The nanobody covered a largely helical surface of a transcriptional repressor from Sphingobacterium, where nonpolar side chains lay among charged and polar ones and adjoining loops presented tyrosines.

Target sequence: MKKQKQADHQHTGAVAGLLSQLQSYCVARRMKYSEKRLMVAIKLAEIDRKIEAEELWILLKKDGYPISIASVYLNLGVLVDAGICISERITQRQALYCVRAIA

Starting nanobody: QVQLVESGGGLVQPGRSLRLSCAASGYTSRLAYMAWYRQAPGKQRELVASIVMDIFIFYADSVKGRFTISRDNGKNTVYLQMNSLKPEDTAVYYCNVMLPKYWGQGTQVTVSS

Predicted starting complex, target first:
């Protein structure tokens, strides 16, 4: 009970911290607002594990967010460049993504 | 089960103000994304304003400077302050959350002279 409440609180704070870091990165680069970027970032932060881009895409669609796989890849690239997300190649064609805090 | 309840709509004269509220229930944690959309008769539903946590705020060009989105940090409640209302703002206004996606039932705003 206490661990689940504490984990939920830490998860909410982790999402806010990640979004603050993303905001700082985007301001520094004069990047325009992108809802898709925010949705990818939020979903990735909510997932407590390494994940393939296609699986993240499927989860976003299951949550009702219309997004293309190309947009998922594009926005994962931005998150990696921002130092928020890491990419780990597991095969020639597959990479796993996660927020840096769990890497 | 998540429910979104909008309130604050009504009939007002041009130039007047309204404040919309939307309370989200059925959640145990803070929703990251909350937004207001609107749909006028015969038109597609359009994004009016969105707020992500309290960090990213977006406004449609047609409402910038007149509308303000805000949220209660201790609750999953989002507000839309609508100033200098125009007849073109007449629509059903919907509250929206994402991940997962839910819609409210909508509240009618009518701006008529």

At the outset, the binder's CDR1 loop met target T12, E35, M39 and I42. CDR2 covered target A16, L19, S20, Q23, Y33 and L38, while CDR3 reached M39, I42, K43, D63 and Y65. Numbering is sequential along each chain and follows no antibody scheme.

All structures and binding outcomes were computed, and none was measured experimentally. Each trial made substitutions in the parent sequence, meaning the best binder so far, which was replaced only when a variant scored above it.

## Trial 1: Position 56

F to P at position 56, in CDR2, gave a poorer predicted binder. The phenylalanine had rested against target L19, Q23 and L38, whereas proline made no lasting contact. The binder shifted, gaining CDR1 contacts but losing others, including the hydrogen bond from its I55 backbone to target Q23. Proline probably both left this patch unfilled and constrained the loop.

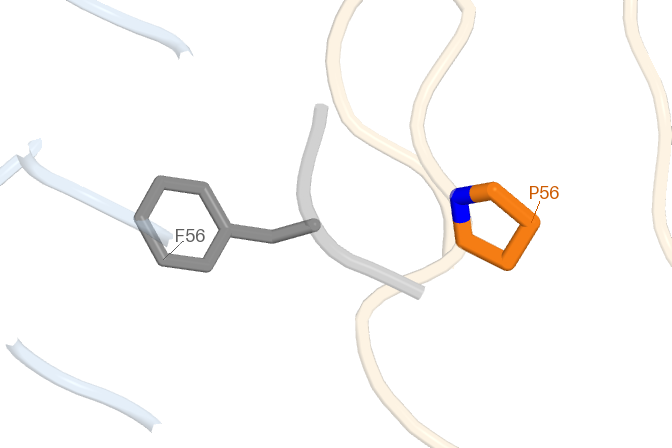
F to P at position 56, with the old binder laid onto the new pose; close-ups show old side chains in gray, new ones in orange and any target residues in blue. Here and below, any dashes link polar atoms that lie close in one sampled model; a bond that most other predictions lack is treated as absent in the text.

## Trial 2: Position 33

With Y to R at position 33, in CDR1, the design scored below the parent sequence. The tyrosine had lain against target E35 and M39, but the variant could not be placed reliably. Although arginine can pair with glutamate, its charge apparently did not make up for the aromatic ring.

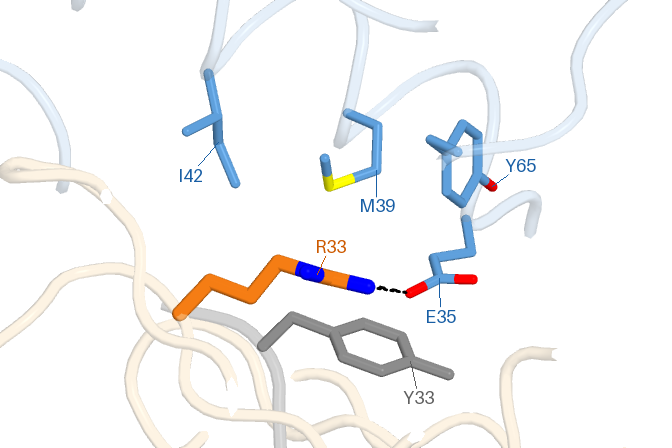
Y to R at position 33, with target E35, M39, I42 and Y65.

## Trial 3: Positions 33, 55 and 98

Y to W at position 33, I to G at position 55 and M to F at position 98, one in each CDR, made binding far less likely, by the model. The original side chains had touched target E35 and M39; L19, S20 and Q23; and M39 and Y65, respectively. No dependable pose emerged, and the effects of added bulk and a more flexible CDR2 could not be separated.

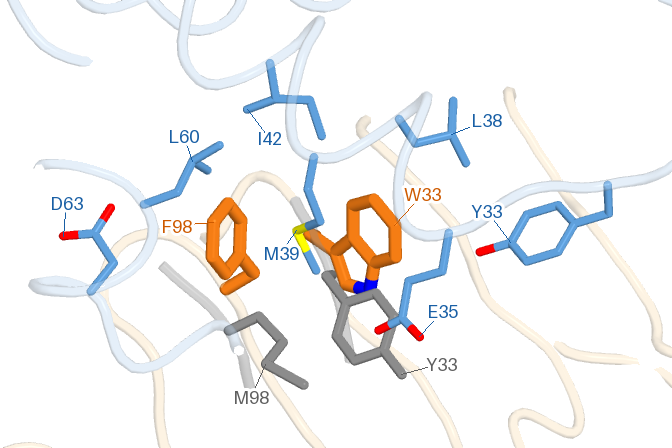
Y to W at position 33 and M to F at position 98, near target E35, L38, M39 and I42.

## Trial 4: Position 58

F to W at position 58, in CDR2, was expected to give a far weaker binder. Phenylalanine had leaned on target Y33. The larger indole may not have fitted there, though the variant's placement was too uncertain to tell.

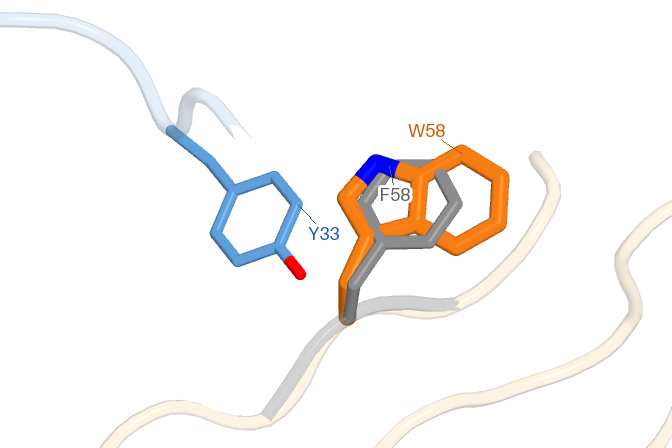
F to W at position 58 beside target Y33, with the variant laid onto the earlier pose.

## Trial 5: Positions 32, 56 and 58

A to I at position 32, F to I at position 56 and F to N at position 58 together scored above the parent sequence and were carried forward. In CDR1, I32 kept alanine's contact with target I42. Binder I56 retained target L19, Q23 and L38 and added Y33, which binder N58 also touched. Binder I55, however, lost its hold on target L19 and Q23. Smaller CDR2 side chains may have seated more comfortably, but no single substitution could be credited.

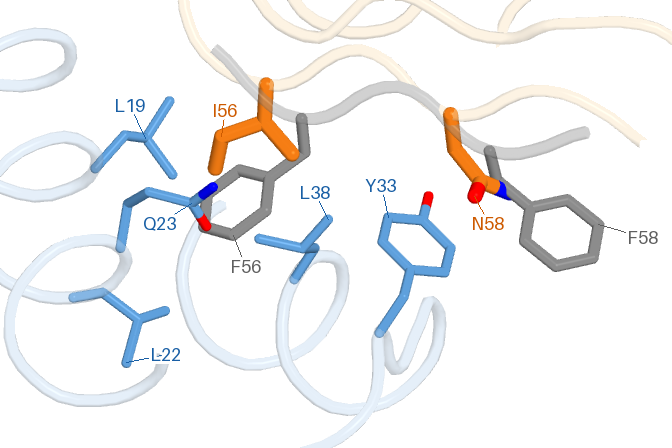
F to I at position 56 and F to N at position 58, with target L19, Q23, Y33 and L38.

## Trial 6: Positions 50, 52 and 99

Combining S to E at position 50, V to I at position 52 and L to S at position 99 produced a far poorer predicted binder, with no trustworthy pose. In CDR2, S50 had hydrogen-bonded to target Y33, and V52 had grazed L19, L38 and I42. In CDR3, L99 had covered target M39, I42 and D63. Either the added charge or the loss of leucine's nonpolar surface could have contributed.

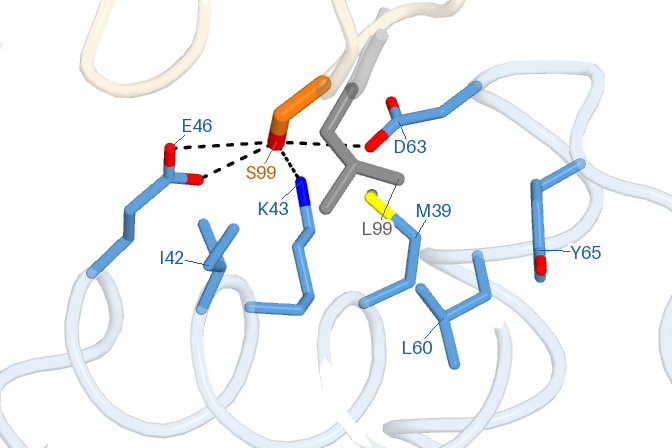
L to S at position 99, with target M39, I42, K43 and D63.

## Trial 7: Position 30

R to F at position 30, in CDR1, left the design less likely to bind, by the model. Both side chains only brushed target T12, so the contacts did not explain the decline.

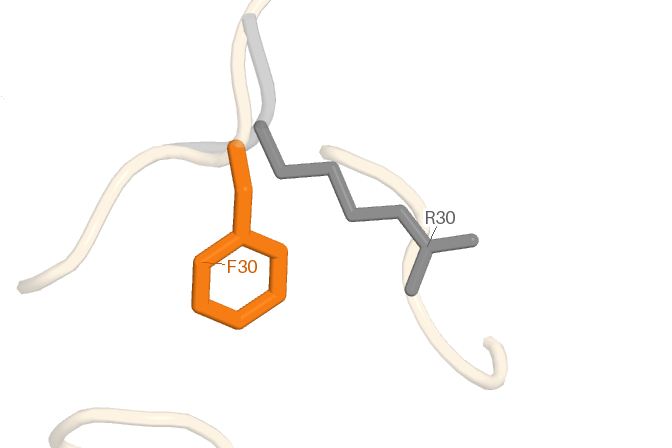
R to F at position 30, with the old binder laid onto the new pose.

## Trial 8: Positions 50, 56 and 58

The variant with S to M at position 50, I to N at position 56 and N to W at position 58 scored far below the parent sequence. All three original residues had met target Y33, and their replacements yielded no reliable arrangement. Plausible causes included removal of serine's hydroxyl, a polar amide facing target L19 and L38, and crowding by tryptophan.

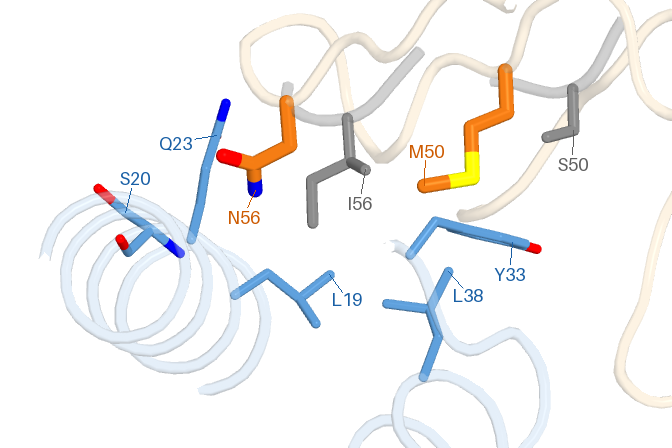
I to N at position 56 and S to M at position 50, with target L19, Q23, Y33 and L38.

## Trial 9: Position 32

I to W at position 32 was expected to make a stronger binder, and it entered the parent sequence. Isoleucine had touched only target I42. Tryptophan also reached T12, V15 and E46, hydrogen-bonding to the last, while binder R30 gained a hydrogen bond to target T12. An indole offers a broad nonpolar face and an NH donor, which seemed to suit this hydrophobic patch edged by a carboxylate.

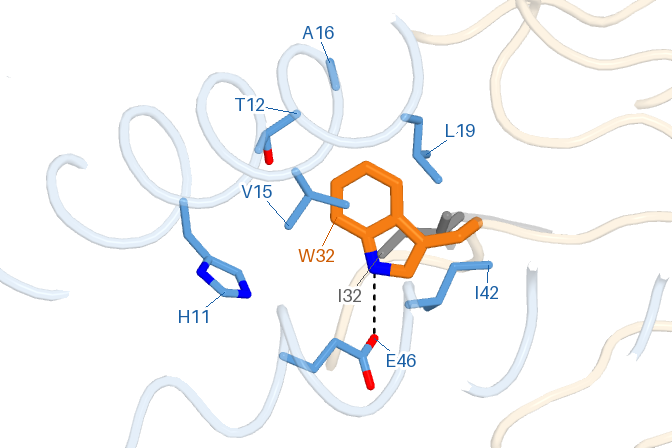
I to W at position 32, with target T12, V15, I42 and E46.

## Trial 10: Positions 33, 55 and 99

Y to W at position 33, I to L at position 55 and L to F at position 99 resulted in a far poorer predicted binder. Yet binder W33 added target L38 and I42, binder F99 added K43 and L60, and binder L55 kept the contact with A16. These contacts did not account for the loss: touching more of the target did not guarantee a better fit.

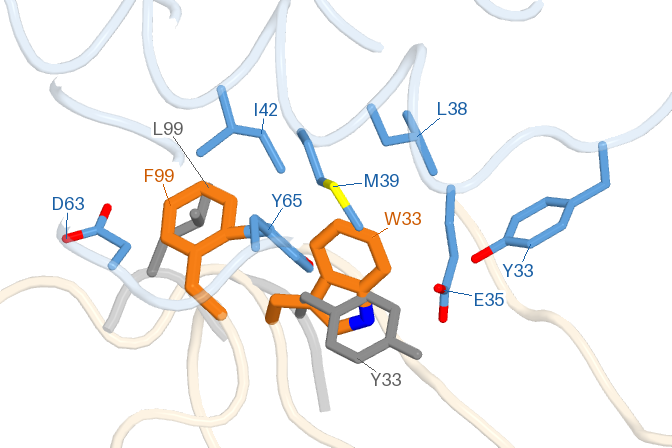
L to F at position 99 and Y to W at position 33, with target E35, L38, M39, I42 and D63.

## Trial 11: Position 56

I to V at position 56 scored about level with the parent sequence, so isoleucine stayed. The shorter valine retained target Q23, Y33 and L38 but lost L19. Binder I55 picked up that contact, perhaps compensating.

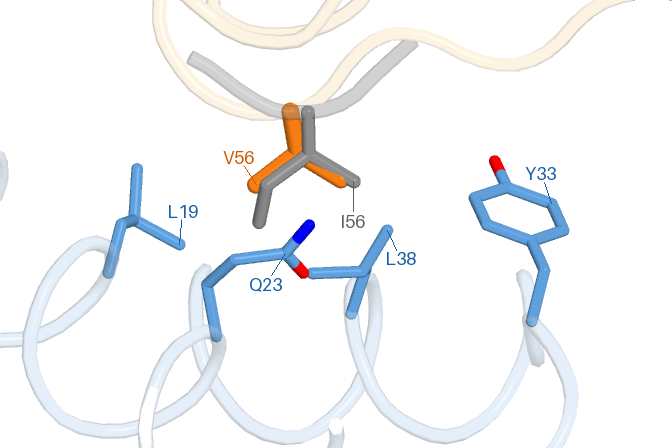
I to V at position 56, with target L19, Q23, Y33 and L38.

## Trial 12: Position 55

After I to T at position 55, the design was more likely to bind, by the model, and became the parent sequence. Isoleucine had touched target A16, while threonine had no consistent partner. Binder W32 now extended to target A16 and L19, although binder R30 lost its hydrogen bond to T12. The benefit may have been indirect, with a smaller, polar residue letting the tryptophan settle in.

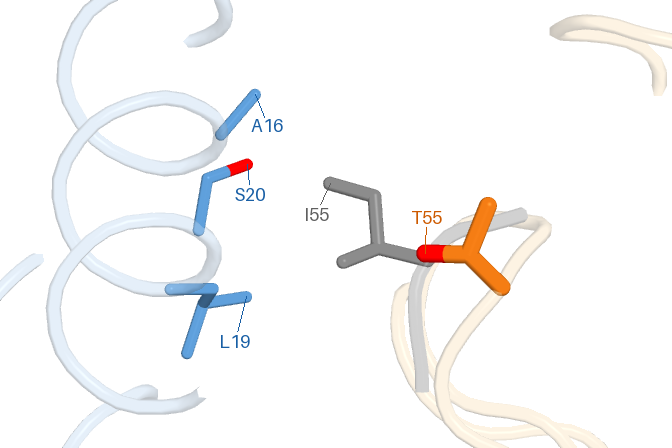
I to T at position 55, with target A16, L19 and S20.

## Trial 13: Positions 33, 58 and 99

Y to R at position 33, N to V at position 58 and L to K at position 99 were together expected to give a much weaker binder. Its pose was unresolved. The parent's Y33 had hydrogen-bonded to target E35 and, like its L99, touched M39, while its N58 met target Y33. Positive charges around the methionine may have been unfavorable, though valine could also have contributed.

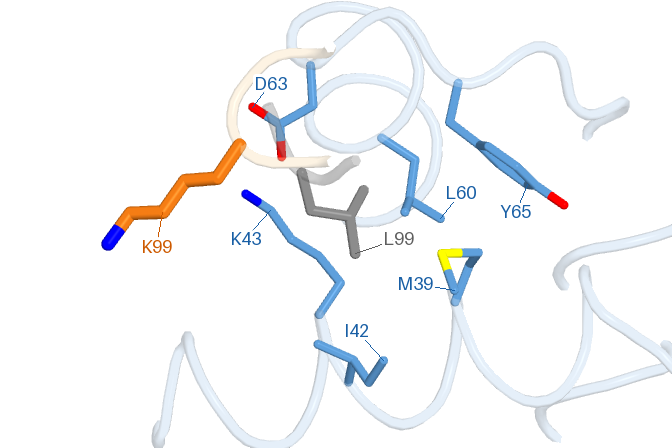
L to K at position 99 near target M39, I42 and D63, with the variant laid onto the earlier pose.

## Trial 14: Positions 33, 56 and 99

With Y to D at position 33, I to F at position 56 and L to G at position 99, the design scored far below the parent sequence and had no convincing placement. Aspartate may have been repelled by target E35, glycine offered no side chain to M39 and I42, and phenylalanine restored bulk where isoleucine had met Q23 and L38.

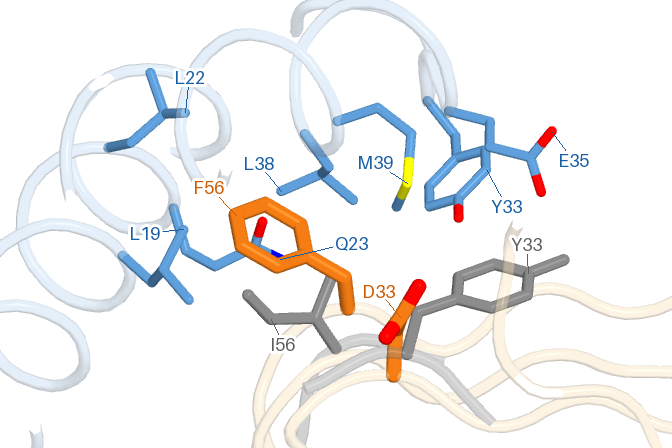
I to F at position 56 and Y to D at position 33 near target Q23, E35, L38 and M39, with the variant laid onto the earlier pose.

## Trial 15: Position 32

W to F at position 32 yielded a poorer predicted binder. Phenylalanine kept target T12, V15 and I42 but lost A16, L19 and the hydrogen bond to E46. This suggested that tryptophan's reach and NH group mattered beyond aromatic character alone.

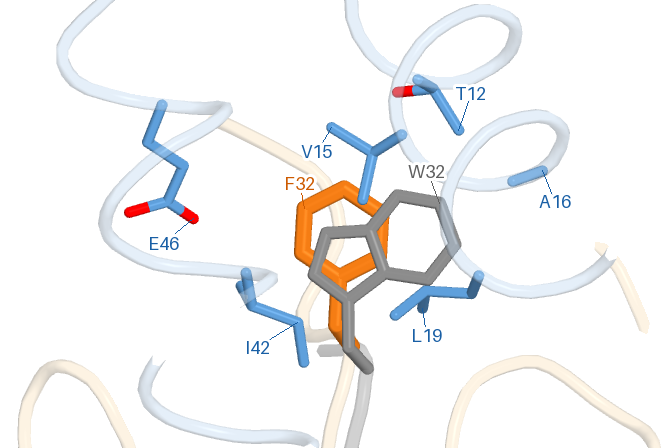
W to F at position 32, with target T12, V15, A16, L19, I42 and E46.

## Trial 16: Position 58

N to I at position 58 made the design far less likely to bind, by the model. Isoleucine still touched target Y33, but binder S50 lost its hydrogen bond to that tyrosine, and binder W32 lost target L19. The branched, nonpolar side chain may have disturbed the seating of the loops.

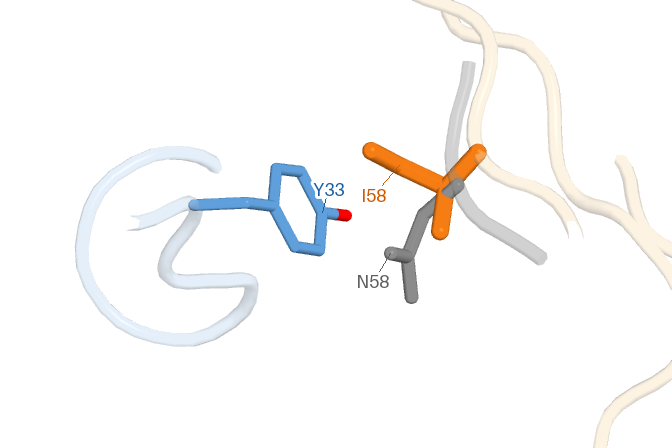
N to I at position 58, with target Y33.

## The resulting design

The best design came from trial 12 and scored far above the starting nanobody. It carried A to W at position 32, I to T at position 55, F to I at position 56 and F to N at position 58, and its interface was predicted with confidence.

Final sequence: QVQLVESGGGLVQPGRSLRLSCAASGYTSRLWYMAWYRQAPGKQRELVASIVMDTIINYADSVKGRFTISRDNGKNTVYLQMNSLKPEDTAVYYCNVMLPKYWGQGTQVTVSS

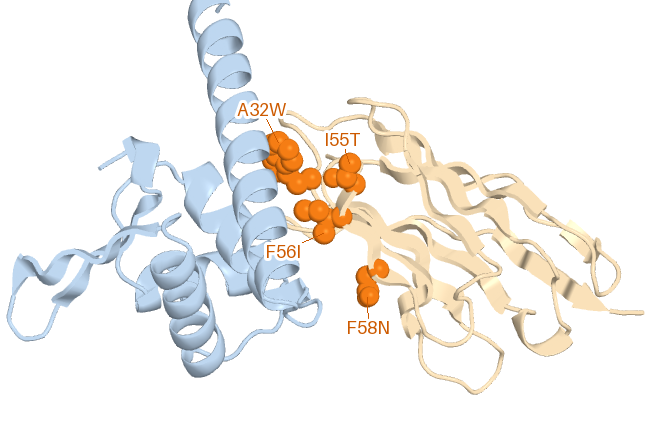
The final complex, with the target pale blue, the binder pale orange and side chains that differ from the start as orange spheres.

Against this target, the predictions favored tryptophan at binder position 32, spanning the target's nonpolar patch around V15, L19 and I42 and hydrogen-bonding to E46. In CDR2, they favored a small polar threonine at 55, isoleucine or valine at 56 against target Q23 and L38, and S50 and N58 beside target Y33. Binder Y33, M98 and L99 remained around target M39, and the binder's K101 backbone bonded to target D63, although positions 50, 98 and 99 were never varied alone and 101 was never varied. Single substitutions argued against phenylalanine at 30 or 32, arginine at 33, proline at 56 and especially tryptophan or isoleucine at 58. Every combination that replaced binder Y33 or L99 was also strongly disfavored.